# Side-chain replacements in a minibinder against a tetratricopeptide repeat protein

Target, a tetratricopeptide repeat protein: MSTMIDNLRAQCGGPRDGALLRFSLGNALSGEGRHAEAVEELRRAVQFDPGYSAAWKLLGKTLVALEDNDAAADAYHHGITAARARGDKQAEKEMTVFLRRLGR

Starting binder: SEEERRKAEELADALVAIFKKYFPRIWSSIPKADQKFAFKLFEQILPTKDLEEARELGEKAKRFFEKHDPEGAREVEEALNA

This is the structural model for those sequences.
Amino acid sequence: MSTMIDNLRAQCGGPRDGALLRFSLGNALSGEGRHAEAVEELRRAVQFDPGYSAAWKLLGKTLVALEDNDAAADAYHHGITAARARGDKQAEKEMTVFLRRLGR
Amino acid sequence: SEEERRKAEELADALVAIFKKYFPRIWSSIPKADQKFAFKLFEQILPTKDLEEARELGEKAKRFFEKHDPEGAREVEEALNA
Repeated sequence: MSTMIDNLRAQCGGPRDGALLRFSLGNALSGEGRHAEAVEELRRAVQFDPGYSAAWKLLGKTLVALEDNDAAADAYHHGITAARARGDKQAEKEMTVFLRRLGR
Repeated sequence: SEEERRKAEELADALVAIFKKYFPRIWSSIPKADQKFAFKLFEQILPTKDLEEARELGEKAKRFFEKHDPEGAREVEEALNA
């Protein structure tokens, strides 16, 4: 629903801005098929928090949807590093599989 | 009232801060339905200006964190009681 996107956008640049806000916005945009917009917001999310493995994973998946497989592989590499640092073996293995599917 | 709106904003700010602190560490481990619930709750907290609404959203956040992250639940309870 575009109402969620509007409400989230209204908070960008304000005191409630941050990795979670940008991830939430990117997730909503991706769910509506607005992939280029989603990538922009997800890049902001990982700029706020480079350890946000879920944001890296969604960024990679969204870049695959845009057929930018080189950028997607880069996002998955960063996501694997973030997942490993948090001890999240499931996320690490999942993104490793995604990377292999890209042939990178 | 202005005081109630200020209290609503303070509670919303606290709830947002709690989500920022705890949600990233539980995201990948909770069911997809709970992820969607958390996103919707977060979206509802952001524009709230009504103190009773903010308290209701806080109770929902408390129940969510009781299930997934007890430290987060304690912080929500503290925010509700401030």

All structures described here, and every gain, loss or lack of change in binding, were computed rather than measured.

## The end of helix 2 and the helix 1 contacts

Round 1 made the replacement E43A in binder helix 2, where the glutamate had rested against target M4 and hydrogen-bonded to target N7. In the E43A variant, predicted recognition of the target was improved over the starting design.

The alanine reached target L8 as well as M4, with a backbone hydrogen bond to N7. Binder L46 gained contact with target L8 and binder P47 with target N7, although binder P24 lost a backbone hydrogen bond to target R86. A small nonpolar side chain probably let the helix settle closer. This variant became the reference, the best design so far and the basis for further replacements.

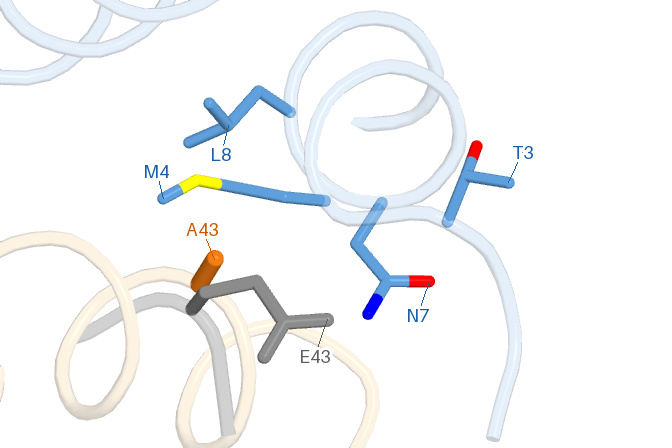
E43A beside target T3, M4, N7 and L8, with the old side chain in gray, the new one in orange and target residues in blue. Each close-up shows one of several predicted models, with close polar atoms joined by dashes; the text counts only contacts that most of the models share.

Round 2 combined P24I and W27I in helix 1 with L46D in helix 2. P24 had touched target Y52, W27 had covered target F23 and A54, and L46 had lain against target L8, Q11 and R16, with a backbone hydrogen bond to R16. With the reference as the baseline, the combination sharply lowered predicted affinity.

The binder could not be placed reliably, so no new contacts could be read. Putting a charge near target L8 may have been costly, but the three effects were inseparable.

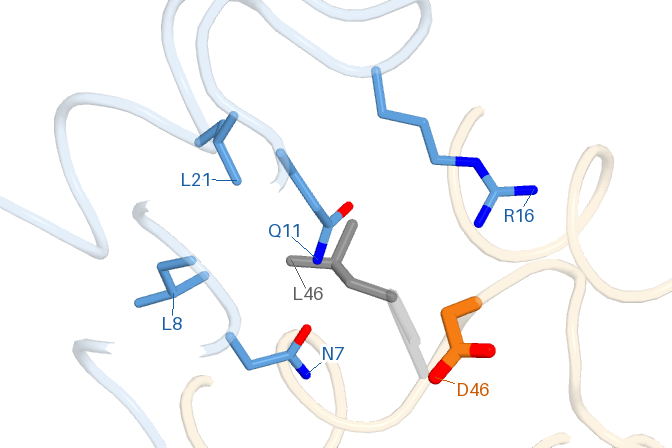
L46D with target N7, L8, Q11, R16 and L21.

Round 3 tried L46S alone, exchanging the leucine that met target L8, Q11 and R16 for a small polar residue. For L46S, the computed binding verdict was strongly unfavorable.

Serine retained only the backbone hydrogen bond to target R16. Binder P24 also left target Y52, binder F42 left target L8, and binder A43 lost its bond to target N7. The leucine's nonpolar bulk apparently helped seat the wider interface, which the backbone bond could not do alone.

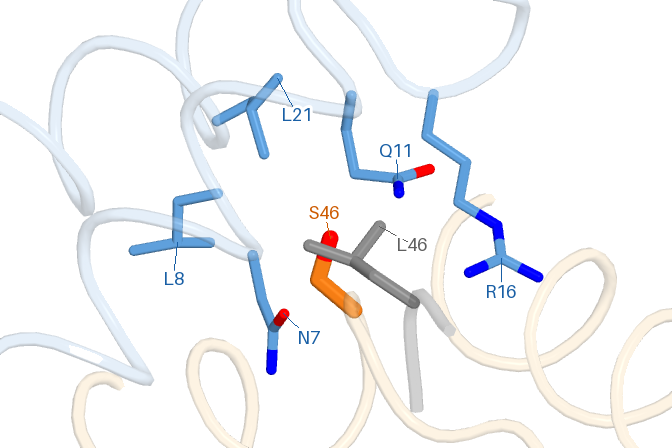
L46S among target N7, L8, Q11, R16 and L21.

## The target surface from L20 to N27

Round 4 brought together K20E in helix 1 and F39L and F42Y in helix 2. K20 had touched target L20 and hydrogen-bonded to the backbone of target D17. F39 had spanned target M4, F23, S24 and N27, while F42 sat among target L8, L20, L21 and S24. Following these replacements, predicted binding was greatly enhanced, and all three entered the reference.

Y42 kept the phenylalanine's neighbors and added a hydrogen bond to the backbone of target L21. E20 retained only target L20, and L39 only target N27. Some contacts elsewhere lapsed, including that of binder L46 with target L8. Tyrosine plausibly suited a leucine-lined site with an available backbone partner, though this round could not apportion the credit.

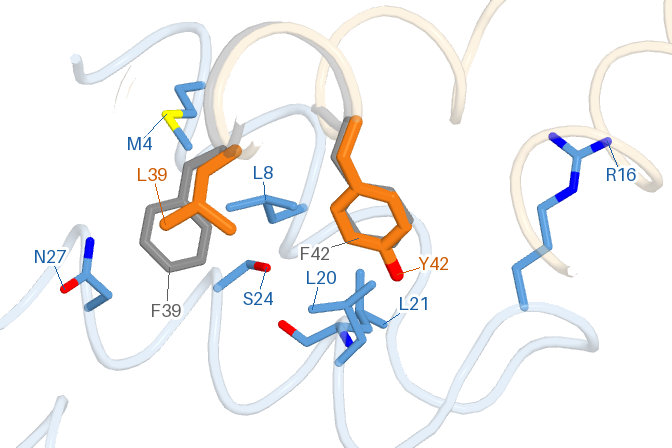
F42Y and F39L with target M4, L8, R16, L20, L21, S24 and N27.

Round 5 tested W27I by itself, at the helix 1 position lying over target F23 and A54. W27I yielded a binder predicted to grip the target about as firmly as the reference, and it was not kept.

Isoleucine reached the same target residues, suggesting that a smaller hydrophobic group could serve this patch. Binder L39 lost target N27, and binder K32 approached the like charge of target K61, without evident net cost.

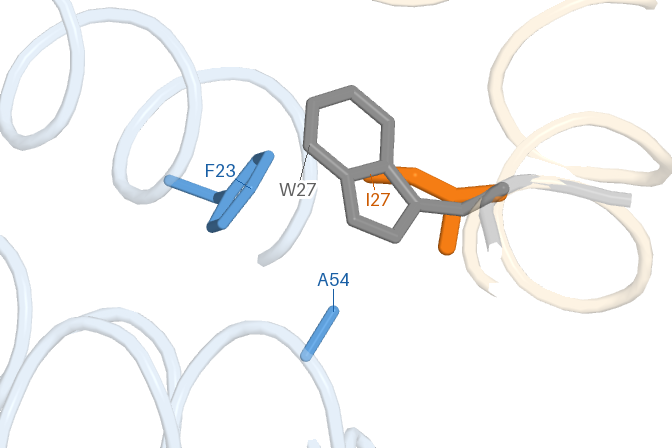
W27I against target F23 and A54.

## The edge near target R86 and the middle of the interface

Round 6 reversed a helix 1 charge with R25D, where the arginine had only grazed target R86. In the R25D variant, modelled recognition was about equal to that of the reference, so R25 stayed.

The aspartate formed a salt bridge with target R86. At an interface edge, such pairing may do little more than repay the cost of drawing both charges away from water.

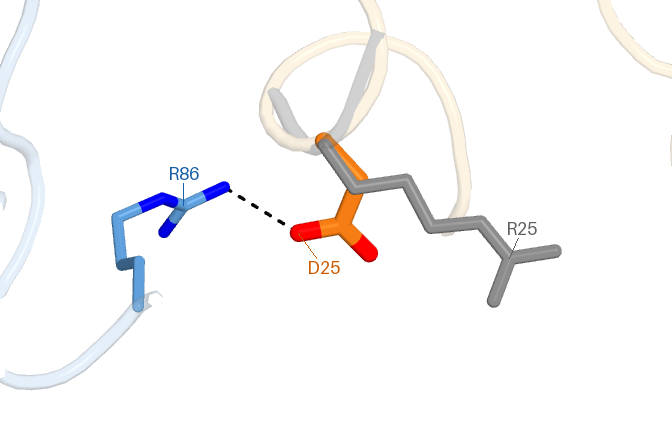
R25D next to target R86.

Round 7 made Y42F, removing the hydroxyl from a residue that contacted target L8, L20, L21 and S24 and hydrogen-bonded to the L21 backbone. Relative to the reference, Y42F lowered predicted affinity by a wide margin.

No dependable bound arrangement emerged. Since only the hydroxyl differed, its hydrogen bond probably helped fix the binder in place, at least in this sequence background.

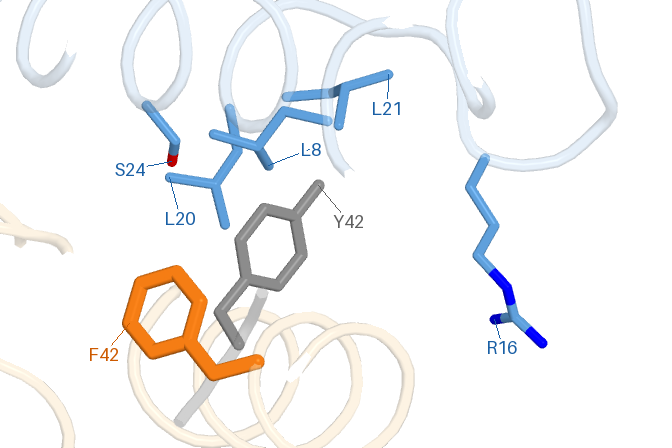
Y42F with target L8, R16, L20, L21 and S24.

Round 8 joined A12E and E20M in helix 1 to A43Y in helix 2. A12 had skimmed target R16, E20 had leaned on target L20, and A43 had fitted against target M4 and L8. The predicted binding verdict on this set was heavily unfavorable.

Y43 touched target M4 but not L8, while E12 and M20 made only glancing contacts. Binder V16 gained target R16, but binder Y42 lost target L8 and binder L39 lost target N27. The large ring at position 43 may have propped helix 2 away, although it was not tested alone.

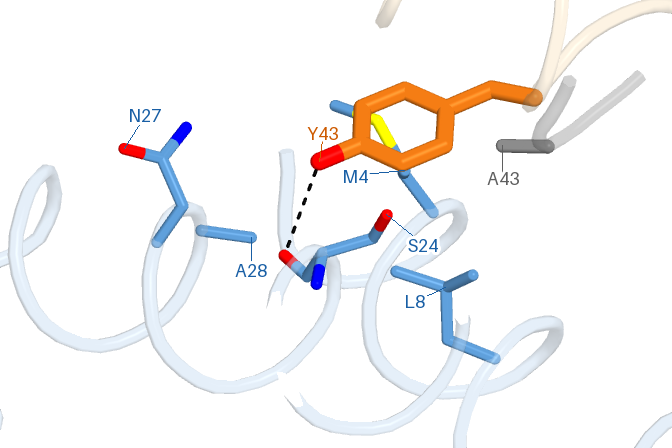
A43Y near target M4, L8, S24, N27 and A28.

Round 9 tried R25L on the binder arginine at the fringe of target R86. Following R25L, computed binding was essentially unaltered, and the reference stood.

Leucine was just as loosely engaged. With positive, negative and nonpolar side chains faring alike, position 25 seemed to contribute little.

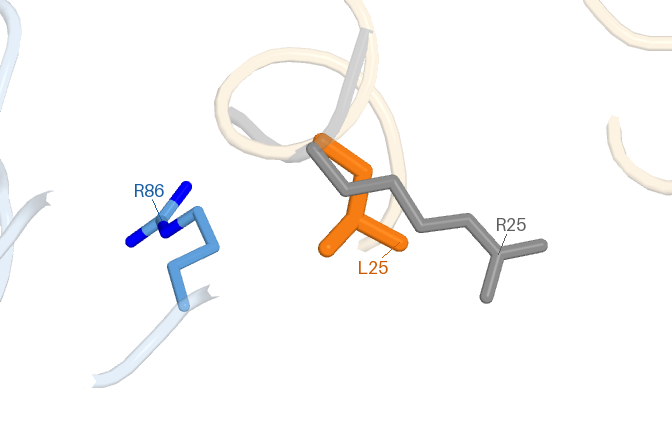
R25L beside target R86.

## Around target L20 and R16

Round 10 combined E9W in helix 1 with L39W and Y42L in helix 2. E9 had made a backbone hydrogen bond to target R16, L39 had touched target N27, and Y42 had occupied the site formed by target L8, L20, L21 and S24. The resulting binder was predicted to hold the target far less firmly than the reference.

The binder shifted on the target. W9 added contacts with target P15 and R16, and W39 with target L20 and F23, but L42 reached only target L20 and lacked the hydrogen bond. Binder F23 lost target L20, and binder L46 traded target Q11 for L8 and L21. Added bulk elsewhere apparently could not substitute for the ring at 42, and may itself have forced the shift.

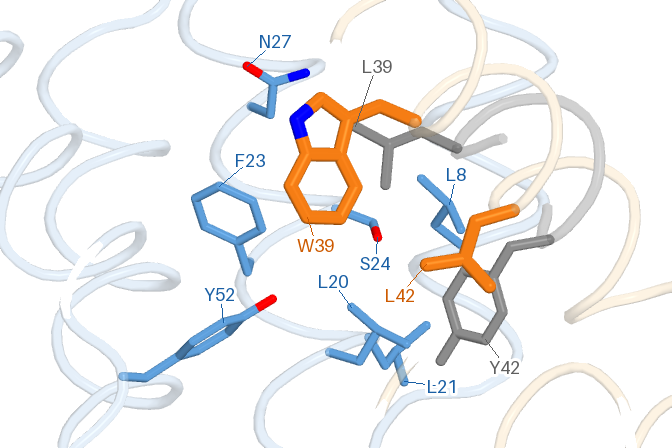
L39W and Y42L with target L8, L20, L21, F23, S24, N27 and Y52.

Round 11 made F23L in binder helix 1, where the phenylalanine had rested on target L20. In the F23L variant, predicted recognition was improved, and this became the reference.

Leucine met the same target residue, so the contacts did not explain the gain. A smaller aliphatic side chain may simply have fitted more comfortably there.

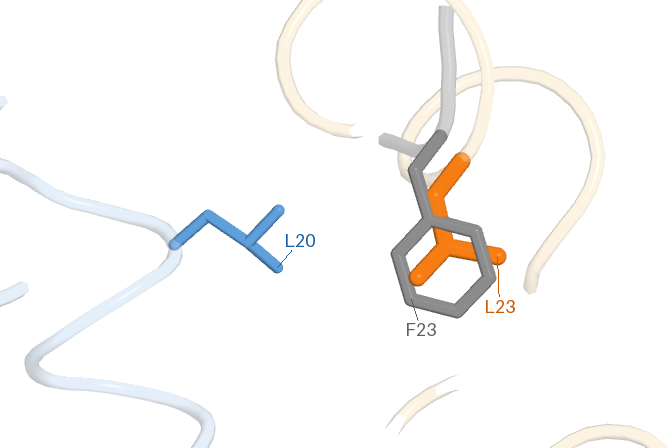
Binder F23L against target L20.

Round 12 tested D13A, removing a helix 1 carboxylate that formed a salt bridge with target R16. D13A kept expected affinity near the reference baseline and was not adopted.

Alanine scarcely reached the arginine. The salt bridge thus appeared dispensable, perhaps because binder E9 and L46 still engaged target R16.

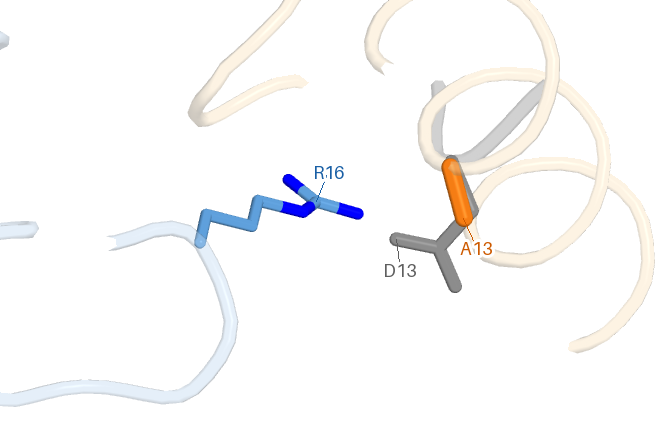
D13A beside target R16.

Round 13 repeated Y42F, now with L23 in the binder. The tyrosine had contacted target L20, L21 and S24 and still hydrogen-bonded to the L21 backbone. The computed binding verdict was neutral, and Y42 was retained.

Phenylalanine preserved those neighbors without the hydrogen bond. The same replacement had been very costly in round 7, and the backgrounds differed only by F23L. Possibly the leucine let the binder seat well enough that the ring alone sufficed.

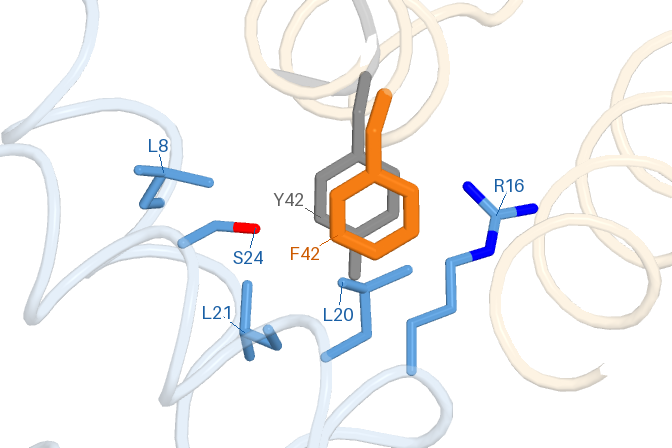
Y42F amid target L8, R16, L20, L21 and S24.

## The flanks of the two helices

Round 14 enlarged three helix 1 residues through A12Q, E20F and P24W. A12 had brushed target R16, E20 had met target L20, and P24 had sat against target Y52. Following these replacements, modelled binding was greatly reduced.

Q12 lay against target R16 and hydrogen-bonded to it, while binder E9 lost its backbone bond there. F20 stayed on target L20, and W24 contacted target R86 instead of Y52. Losing proline's compact shape and backbone constraint could have mattered, but its part was not isolated.

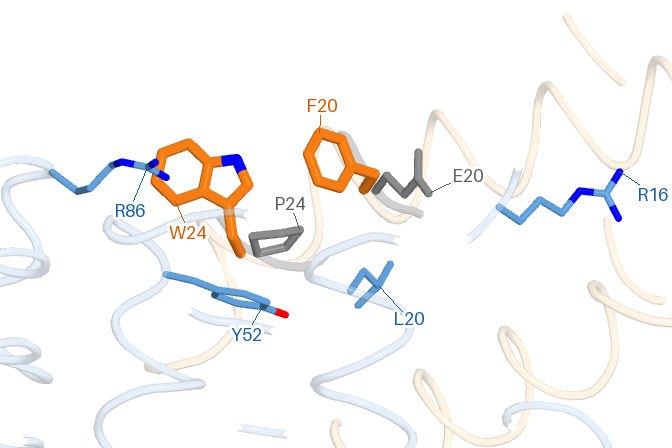
P24W and E20F with target R16, L20, Y52 and R86.

Round 15 combined D13Y, L46D and P47Q. D13 had paired with target R16, L46 had lain along target Q11 and R16, and P47, in the loop after helix 2, had lightly met target N7 and Q11. They yielded a binder expected to grip less firmly than the reference.

D46 kept target Q11 and the backbone bond and added a salt bridge to target R16, which Y13 hardly reached. Q47 settled on target N7. However, binder E9, L39 and A43 lost their links to target R16, S24 and L8, respectively. As with serine earlier, a polar residue at 46 may have seated the helix poorly, though the other replacements could have contributed.

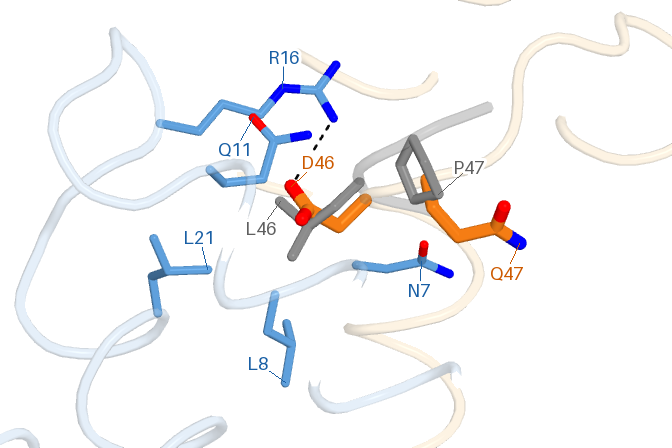
L46D and P47Q near target N7, L8, Q11, R16 and L21.

Round 16 introduced W27Y, S28D and P47A. In helix 1, W27 had covered target F23 and A54, and S28 had hydrogen-bonded to target D88, with a backbone bond to target Q90. P47 had skirted target N7 and Q11. In this variant, predicted recognition roughly matched the reference, which was left unchanged.

Y27 kept target F23, and A47 touched target N7. D28 met target A54 and formed a salt bridge with target K57, but sat near the negative charge of target D88. Binder E9 and L39 again lost target R16 and S24, respectively. Gains and losses may have cancelled.

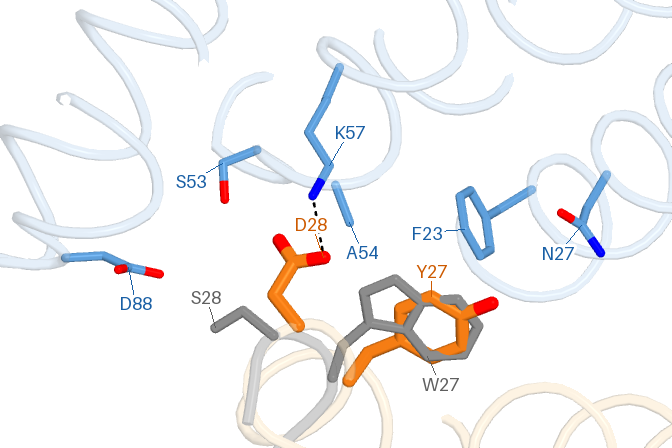
S28D and W27Y with target F23, N27, S53, A54, K57 and D88.

## Binder positions 42 and 45

Round 17 combined V16Y in helix 1 with Y42M and I45Y in helix 2. V16 and I45 had been marginal neighbors of target R16, while Y42 engaged target L20, L21 and S24. Against the reference, the set lowered computed affinity steeply.

Y16 contacted target R16 and L20 and hydrogen-bonded to the backbones of target R16 and L21. M42 retained only target L20, and Y45 found no consistent partner. The new bonds apparently could not offset the changes at 42, 45 or both.

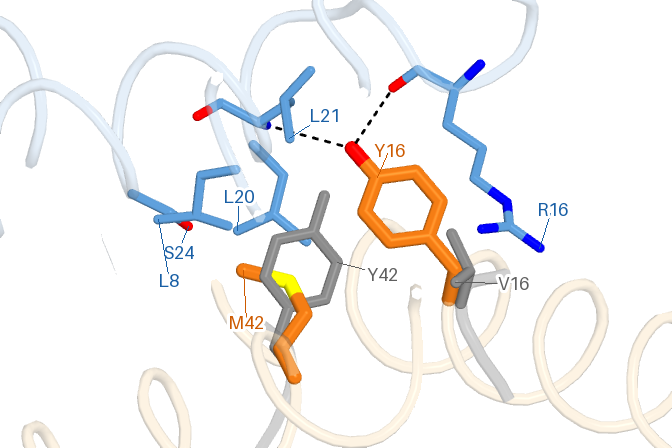
Y42M and V16Y among target L8, R16, L20, L21 and S24.

Round 18 tested I45K alone, at the isoleucine that only just reached target R16. For I45K, the predicted binding verdict was strongly unfavorable.

Lysine made no lasting target contact. Binder L46 lost its backbone hydrogen bond to target R16, although binder V16 gained contact with that arginine. The isoleucine probably acted indirectly, supporting the binder's own packing and positioning L46.

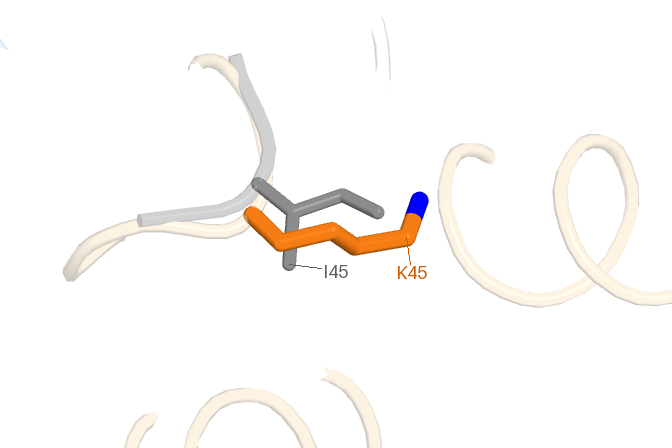
I45K, with no target residue near enough to be drawn.

Round 19 isolated Y42M, replacing the ring that lay against target L20, L21 and S24 with a flexible chain. Following Y42M, predicted binding was greatly reduced.

Methionine touched only target L20 and made no hydrogen bond. Because phenylalanine had been tolerated in this same background, the likelier cause was loss of the broad aromatic surface reaching target L21 and S24.

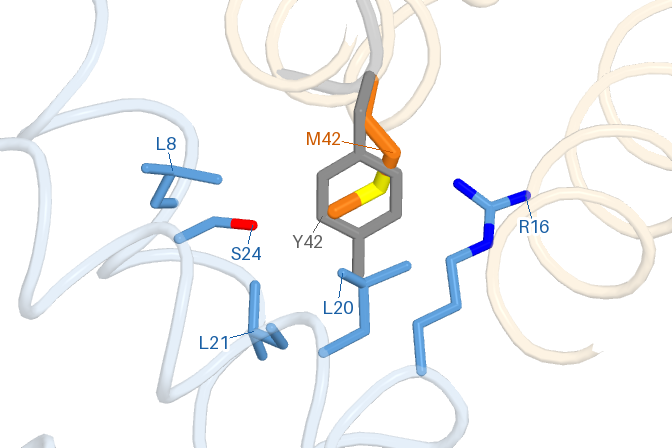
Y42M with target L8, R16, L20, L21 and S24.

## The whole interface

The best design overall was the reference from round 11, carrying K20E, F23L, F39L, F42Y and E43A. It was predicted to bind far better than the start, and its interface was modelled with confidence.

Final binder: SEEERRKAEELADALVAIFEKYLPRIWSSIPKADQKFALKLYAQILPTKDLEEARELGEKAKRFFEKHDPEGAREVEEALNA

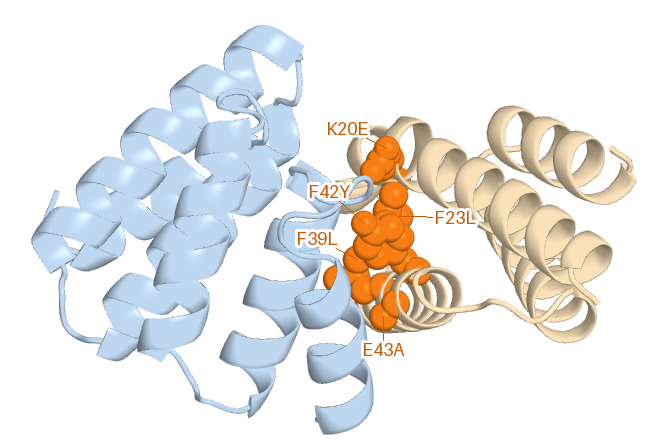
The whole final complex, with the target in pale blue, the binder in pale orange and side chains differing from the start as orange spheres.

The predictions favored an interface carried mainly by binder helix 2. Position 42 called for an aromatic ring against target L20, L21 and S24, with tyrosine the safer choice because phenylalanine matched it only alongside binder L23. Small alanine suited position 43 against target M4 and L8, leucine suited position 46 along target Q11 and R16, and isoleucine at 45 seemed to provide support. On helix 1, leucine was preferred to phenylalanine at 23 against target L20, while position 27 accepted several hydrophobic or aromatic side chains over target F23. Binder E20 and L39 belonged to a favorable set but were never assessed separately.

The predictions argued against leucine or methionine at binder position 42, polar residues at 46 and lysine at 45. Less certainly, they also disfavored bulky rings at 24 and 43. Adding or removing a salt bridge at binder positions 25 or 13 made little difference, so close nonpolar fit appeared to matter more to this target than charge pairing.